# Side-chain swaps in a minibinder against a clostridial PTS subunit IIA

The target is subunit IIA of a lactose/cellobiose transporter from Clostridia, part of the phosphotransferase system (PTS) that couples sugar uptake to phosphorylation.

Target sequence: MDLEQVAFQIIANSGEARSKISEAMDACEEGQLEKAEKLIEEAEKNLLAAHDTHMKVCQKEACGENIQPTLLLIHGMDLMLVTESERDMAKRMLRIARKYFAGREVF

The site is a largely helical surface on which a hydrophobic patch is bordered by polar and acidic side chains. The starting design is a minibinder of 92 residues.

Starting sequence: SGESLEMIKELLRVVKRFIRYVEENKIRDFGLISMLEYVLLESEIGKALGRLDISELISKLKMFREVTKSKIAKRILSEVIREYEKIRDKYS

Folding the sequences together gives this model.
């Protein structure tokens, strides 16, 4: 298994997701709630791709392949974890924003 | 060796400059940021050890440039790679 290629895939997908989550949180602050929701959905697709890539490494190790993690792979997994946390917080921010802006509109 | 250390110091100056550029221009491409931070870490470790494989770093940057879909990341990484290739050639 090419662990560098795996690490780069995880970093690219997790980083793209995190960037979209950051943009979604900006949209929440501005009341652009449909934009925020779409960005979170797109970020979920990137996170699924990163998770699928990471799962393949875990499956190879579970099947007996000797996997020697590198600093690059660990860095990618750290980014994926941070991104998951921020995605969860962005989802909560969207729920709060929906309640706030629903209370402001009568119509 | 002194030449190895000087090469690593040049690599550090380059990556720190690009990290600052990304910060000052509020570029929130976290794949790019993560890769620049990784290069910084490897270069600091290399400085502490007195050795660093610059060709390996260039190869990793090129591979990430191929994987990322971000146009801004591709552009900035191309600039970093170009500067690193010049440094590699200077100390080769």
């Amino acid at each position: 298994m090419d662990l560098e290629q795996v690490a780069f895939q995880i970093i690219a997908n997790s980083g793209e997701a995190r960037s979209k989550i950051s943009e979604a949180m900006d949209a929440c602050e501005e009341g652009q709630l449909e934009k925020a929701e779409k960005l979170i959905e797109e970020a979920e697709k990137n996170l699924l791709a990163a998770h699928d890539t990471h799962m393949k490494v875990c499956q190879k190790e579970a099947c007996g392949e000797n996997i020697q993690p590198t600093l690059l792979l660990i860095h990618g997994m750290d980014l994926m974890l941070v991104t998951e946390s921020e995605r969860d917080m962005a989802k909560r921010m969207l729920r709060i924003a929906r309640k706030y802006f629903a209370g402001r509109e009568v119509f | 060796s002194g030449e190895s250390l000087e090469m690593i110091k040049e690599l550090l100056r380059v990556v720190k400059r690009f990290i600052r550029y990304v910060e000052e221009n509020k570029i929130r491409d976290f794949g790019l940021i993560s890769m620049l931070e990784y290069v910084l870490l490897e270069s600091e470790i290399g400085k502490a050890l007195g050795r660093l494989d610059i060709s390996e770093l260039i190869s990793k940057l090129k591979m990430f440039r191929e994987v990322t879909k971000s146009k801004i990341a591709k552009r900035i990484l191309s600039e970093v790679i170009r500067e690193y290739e010049k440094i590699r050639d200077k100390y080769s």

Binder helix 3 lies against target E4, F8, Q9, I11 and A12. Helix 2 shares F8 and I11 and also reaches target G15, R18, S19, L72 and H75, while the preceding loop meets S19, S22 and D26. All structures and binding outcomes here are computed, and none has been measured. Each mutant is built on and compared with the current lead, the best design up to that point.

## F30→S, M35→W and E42→Y

All three swaps fall in binder helix 2. F30 rests against target G15, R18 and S19, with a backbone hydrogen bond to S19. Binder M35 covers target F8 and I11, and E42 grazes target L71.

Engineered into the current lead, the swaps are predicted to loosen binding greatly, and they are dropped. The mutant cannot be placed reliably on the target, so its contacts are unknown. Losing a ring at one position and adding bulk at others could each contribute.

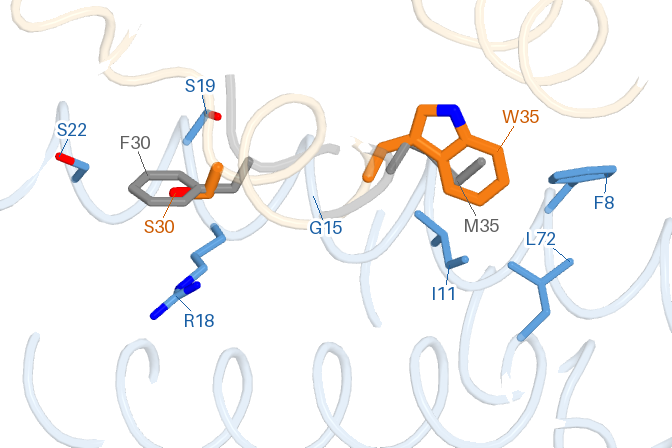
Binder swaps F30→S and M35→W near target F8, I11, G15, R18 and S19, with old side chains in gray, new ones in orange and target residues in blue. Dashes in these pictures mark polar contacts in a single prediction; a bond that most other predictions lack is treated as absent in the text.

## R28→L, F30→L and M35→Y

Binder R28, in the loop, forms a salt bridge with target D26 and hydrogen bonds to S22 and, through its backbone, S19. It changes along with F30, which lies over target G15, and M35, which meets target F8 and I11.

The variant's predicted binding falls far short of the current lead's, and no dependable arrangement of the complex emerges. Leucine cannot form a salt bridge, which is one plausible cost, but the three effects cannot be separated.

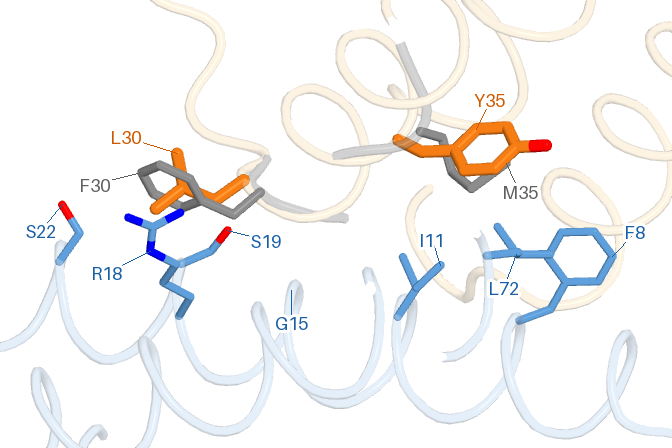
Binder swaps F30→L and M35→Y beside target F8, I11, G15, R18 and S19.

## F64→L

Binder F64 projects from helix 3 onto target F8, I11 and A12. With leucine here, modelled binding regresses from the current lead, so phenylalanine stays.

The mutant's position on the target is uncertain. Leucine is still hydrophobic, which suggests that this patch needs the reach or flat face of an aromatic ring.

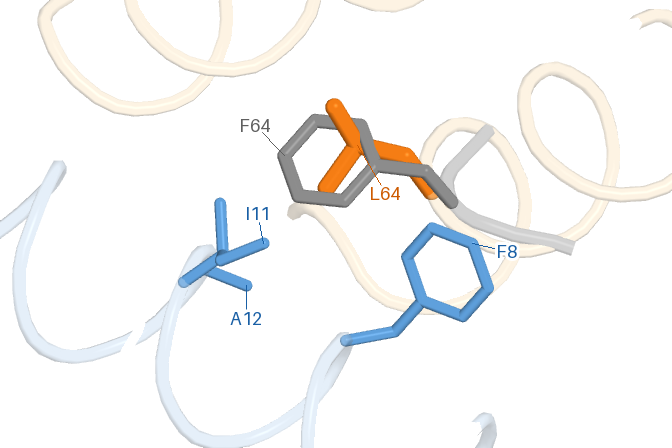
Binder swap F64→L with target F8, I11 and A12.

## K69→S

Binder K69 sits in a loop and makes only marginal contact with target E16. The expected effect of serine is that binding becomes neither stronger nor weaker, and the swap is not kept.

S69 forms a hydrogen bond to target E16. At the edge of an interface, such a bond probably gains little over bonds to water.

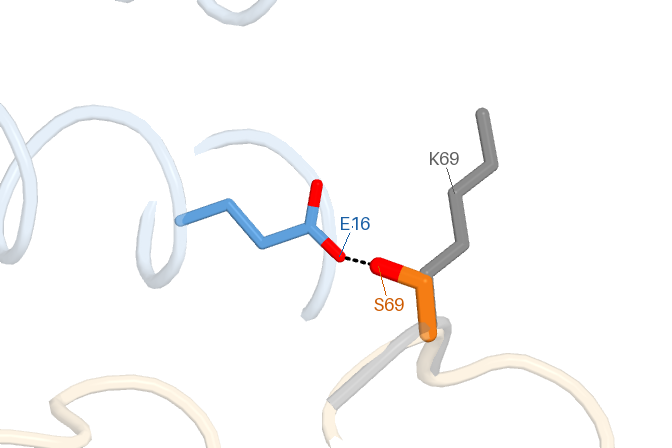
Binder swap K69→S next to target E16.

## F30→I

This swap replaces the binder ring that covers target G15, R18 and S19 with a branched aliphatic group. Computed binding places the mutant far below the current lead, which stands.

No trustworthy bound structure is available. Glycine leaves a shallow spot on a helix, and a flat ring may settle over target G15 in a way that isoleucine, branched close to its backbone, cannot.

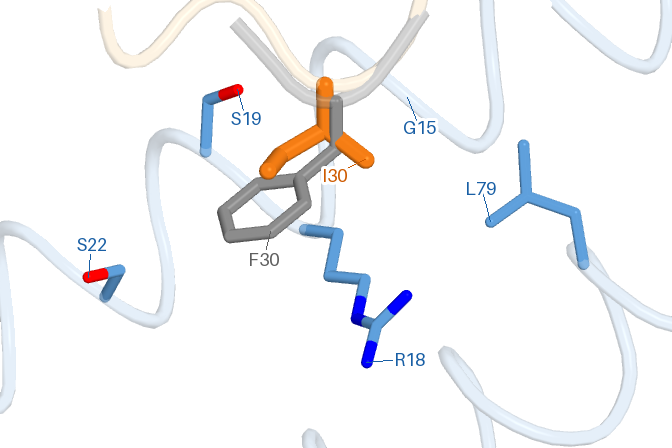
Binder swap F30→I among target G15, R18, S19, S22 and L79.

## F30→N

Here a small amide replaces binder F30 over target G15, R18 and S19. The net prediction is poorer binding, and the current lead is unchanged.

N30 still lies against target G15 and R18 and keeps the backbone bond to S19, but its side chain now hydrogen bonds to S19 instead of packing against it. The polar contact apparently does not repay the lost ring surface.

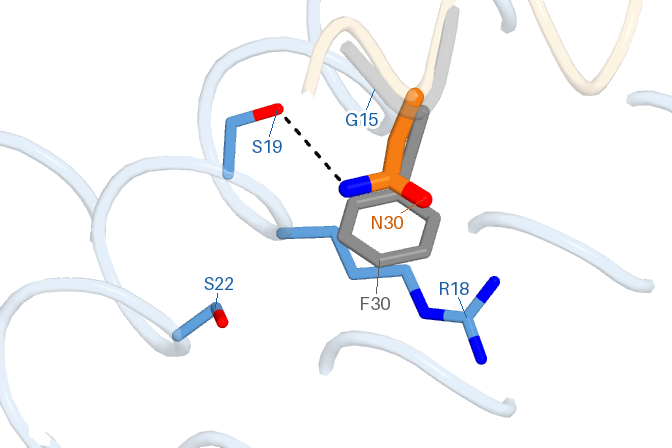
Binder swap F30→N with target G15, R18, S19 and S22.

## D29→E, S34→Q and Y38→S

Binder loop residue D29 only brushes target S19. In helix 2, S34 hydrogen bonds to target H75 through both backbone and side chain, and Y38 leans on target L72. Introduced together, the swaps loosen modelled binding and are set aside.

E29 remains peripheral. Q34 reaches target I11, H75 and L79 and bonds to the H75 backbone, while S38 scarcely meets L72 or H75. Binder M35 gains contact with target L72, and F30 loses its backbone bond to target S19. The longer glutamine may shift the helix, and losing the tyrosine ring may also cost packing.

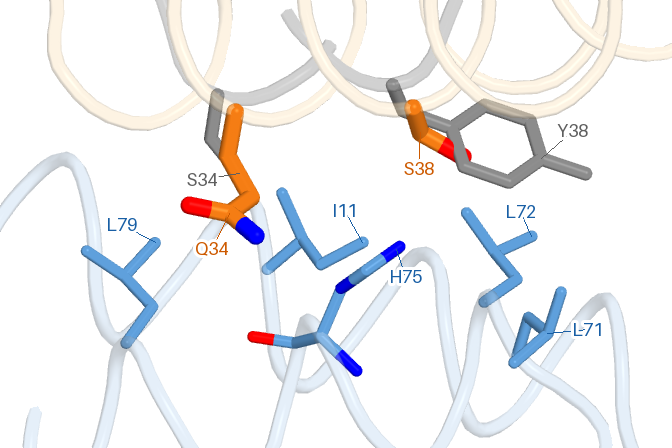
Binder swaps S34→Q and Y38→S near target I11, L71, L72, H75 and L79.

## F30→S

Serine now replaces binder F30 on its own, removing the ring from target G15, R18 and S19. In predicted binding, this variant underperforms the current lead and is discarded.

Its contacts cannot be assigned with confidence, but serine is probably too small to cover this surface. The loss is milder than when M35→W and E42→Y accompany it, implying that one or both of those swaps do further harm.

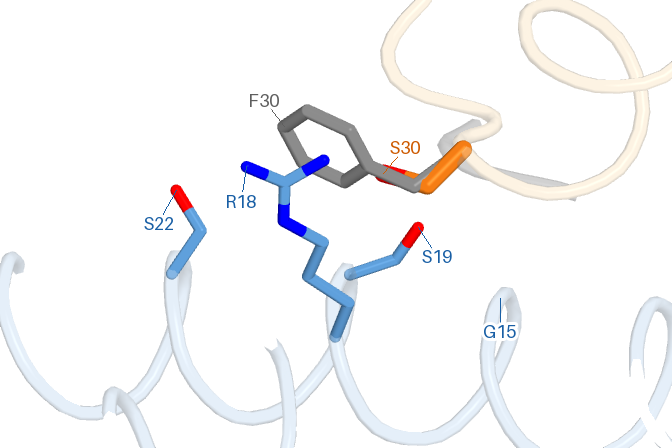
Binder swap F30→S beside target G15, R18, S19 and S22.

## R28→K, F30→M and Y38→F

These fairly conservative swaps alter binder R28, which bonds to target S19, S22 and D26; F30, which covers the surface around target G15; and Y38, which touches target L72. The computed result is a step back from the current lead, and none is retained.

The binding geometry is unresolved. Lysine keeps the charge without arginine's spread of hydrogen-bond donors, and methionine is nonpolar but has no ring. Either could matter, though neither is tested alone.

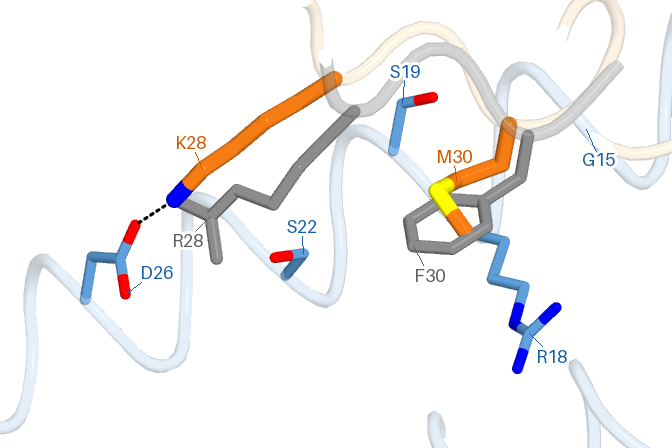
Binder swaps F30→M and R28→K with target G15, R18, S19, S22 and D26.

## I45→L

Binder I45, in helix 2, just grazes target L71. Leucine is expected to leave binding about as strong as before, so the current lead keeps isoleucine.

L45 makes the same glancing contact. The position seems too peripheral for the branching of its side chain to matter.

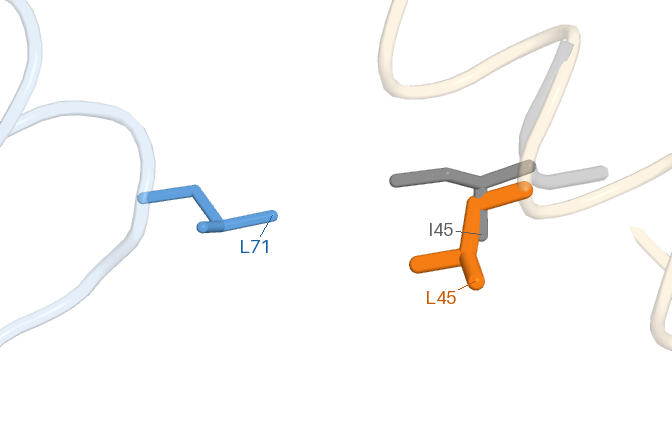
Binder swap I45→L near target L71.

## S34→A

This swap removes the hydroxyl of binder S34, whose side chain and backbone both hydrogen bond to target H75. Predicted binding puts the mutant above the current lead, and it takes over that role.

A34 keeps only the backbone bond. Alanine favors helices and avoids the cost of burying a hydroxyl near hydrophobic residues, and either advantage might outweigh the lost bond.

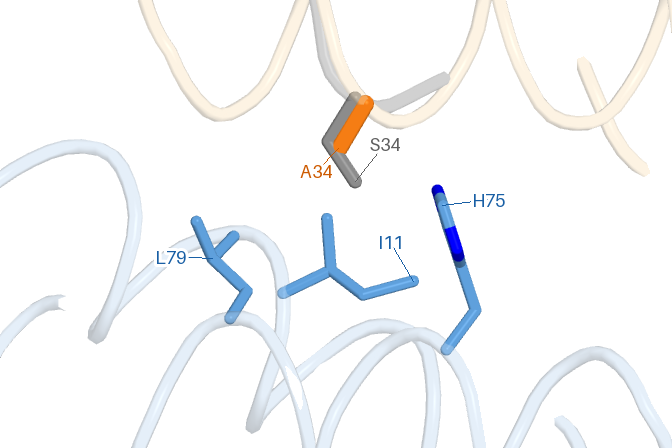
Binder swap S34→A with target I11, H75 and L79.

## F30→Y, M63→H and F64→Y

In the current lead, binder F30 covers target G15, R18 and S19. On helix 3, M63 touches target F8, and F64 sits on target F8, I11 and A12. The overall prediction is improved binding, and all three swaps are carried forward.

Y30 and Y64 preserve the contacts of the phenylalanines. H63 lies against target E4, Q5 and F8 and hydrogen bonds to E4 and Q5, while binder K60 stops packing against E4. Histidine plausibly suits this boundary between aromatic and polar surface, but the gain belongs to the set as a whole.

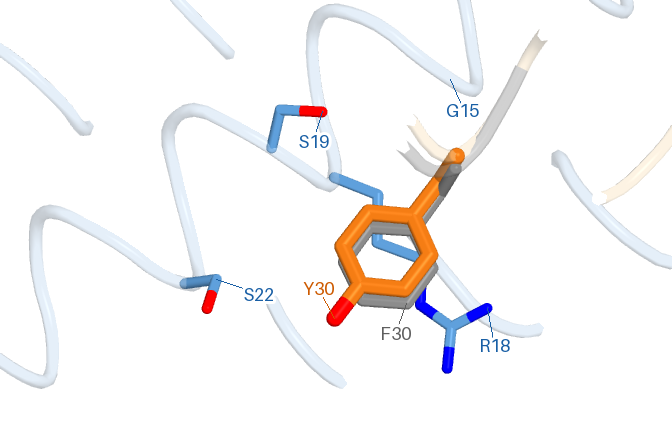
Binder swap F30→Y beside target G15, R18, S19 and S22.

## H63→Y

Binder H63 hydrogen bonds to target E4 and Q5 and rests against both, as well as F8. Built into the current lead, tyrosine is predicted to loosen binding, so histidine stays.

Y63 touches target Q5 and F8 without the hydrogen bonds. Binder K60 regains its packing against target E4, but V67 loses contact with target F8 and Q9. The larger ring seems both to forfeit polar partners and to disturb the next helical turn.

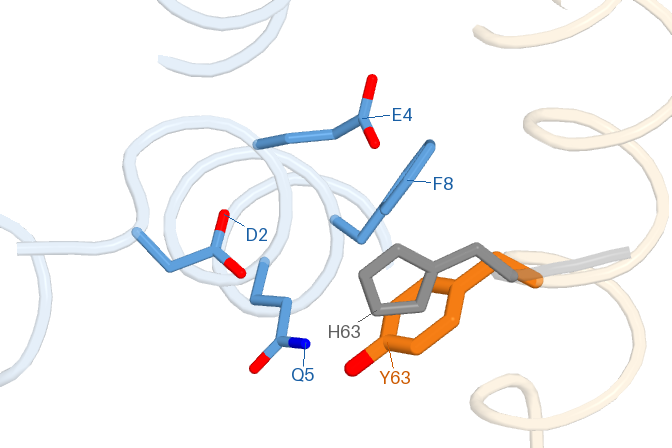
Binder swap H63→Y among target D2, E4, Q5 and F8.

## A34→H

Binder A34 meets target H75 through a backbone hydrogen bond. The histidine variant's modelled binding underperforms that of the current lead, which keeps alanine.

H34 reaches target L79 and binder Y38 gains contact with target H75, but the backbone bond disappears. A bulky residue here probably holds helix 2 away from its preferred position.

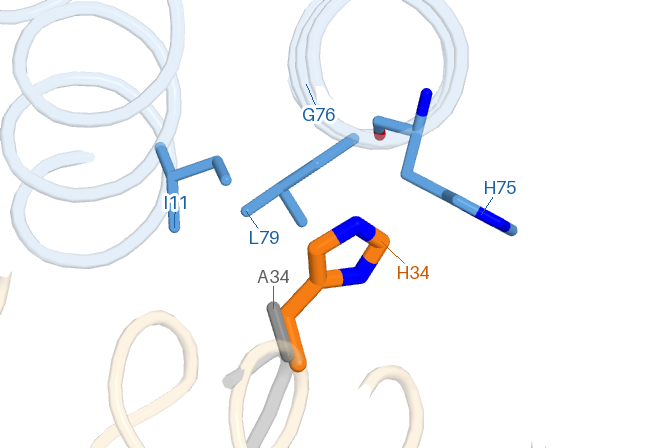
Binder swap A34→H with target I11, H75, G76 and L79.

## Y38→F

This swap takes the hydroxyl off binder Y38, which leans on target L72. Computed binding shows essentially no change from the current lead, and tyrosine is retained.

F38 contacts target L72 as well, suggesting that the ring does the work. It also makes this swap an unlikely cause of the earlier loss alongside R28→K and F30→M.

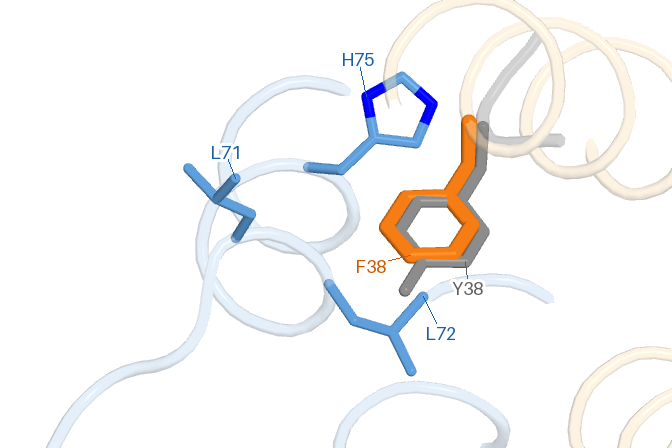
Binder swap Y38→F near target L71, L72 and H75.

## R28→Y, A34→I and E37→R

Binder R28 bonds to target S19, S22 and D26. In helix 2, the A34 backbone bonds to target H75, which binder E37 only brushes. The expected effect of the swaps is much weaker binding, and all are dropped.

Y28 keeps the backbone bond to target S19 but loses the S22 hydrogen bond and D26 salt bridge. I34 presses on target I11 and L79 without bonding to H75, R37 finds no stable partner, and binder M35 loses contact with target I11. Lost charge pairing and crowding at position 34 are both plausible causes.

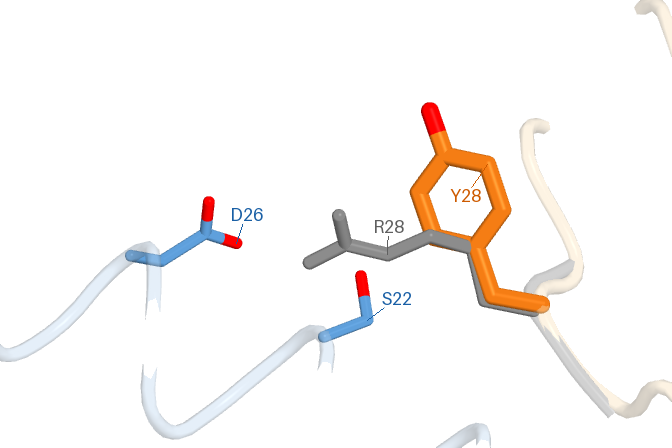
Binder swap R28→Y beside target S22 and D26.

## M35→V

Binder M35 extends from helix 2 onto target F8 and I11. With the shorter valine, predicted binding ranks above the current lead, and the swap is adopted.

V35 makes only light contact with those residues, while binder K60 again packs against target E4. The contacts do not clearly explain the gain, although a smaller side chain may let its neighbors settle around target F8.

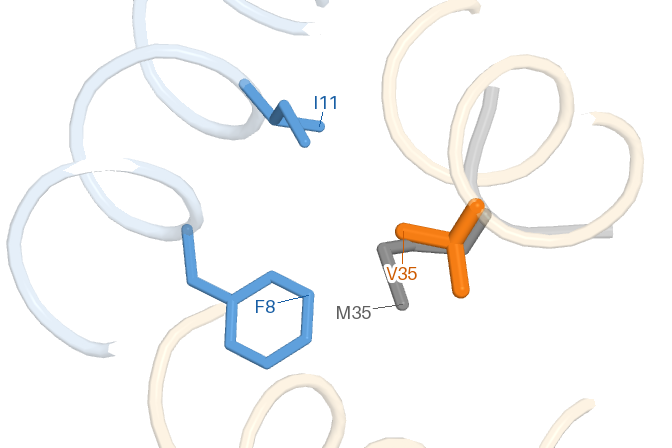
Binder swap M35→V with target F8 and I11.

## The design with F30→Y, S34→A, M35→V, M63→H and F64→Y

The best design overall carries these five swaps. Its predicted binding is far better than that of the starting design, and its interface is modelled with confidence.

Final sequence: SGESLEMIKELLRVVKRFIRYVEENKIRDYGLIAVLEYVLLESEIGKALGRLDISELISKLKHYREVTKSKIAKRILSEVIREYEKIRDKYS

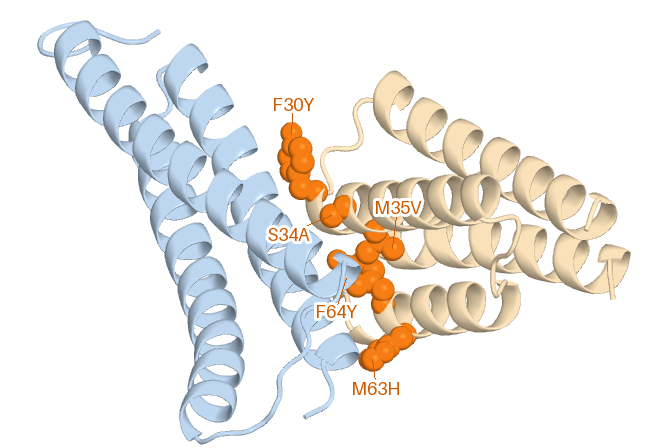
The whole final complex, with the target in pale blue, the binder in pale orange and side chains that differ from the start as orange spheres.

## What this target wants from a binder

The predictions favor aromatic rings at binder position 30, over target G15, R18 and S19, and at position 64, over target F8, I11 and A12. The best design has tyrosine at both, and every mutant lacking either ring fares worse. At binder position 38, tyrosine and phenylalanine serve about equally against target L72.

Polar contacts flank these rings. The favored design keeps binder R28 paired with target S22 and D26, although this arginine is only ever replaced alongside other swaps. At the other end, binder H63 hydrogen bonds to target E4 and Q5 and is preferred to tyrosine. Binder K60, in a salt bridge with target E4, and V67, against target F8 and Q9, add contacts whose importance is untested.

Along helix 2, the predictions favor small side chains: alanine at position 34, which preserves the backbone bond to target H75, and valine at 35. They argue against bulk at 34 and, less directly, against large aromatics at 35, and they show little gain from the peripheral swaps at 45 and 69. On this surface, an added contact does not by itself improve predicted binding, and trimming a side chain sometimes does.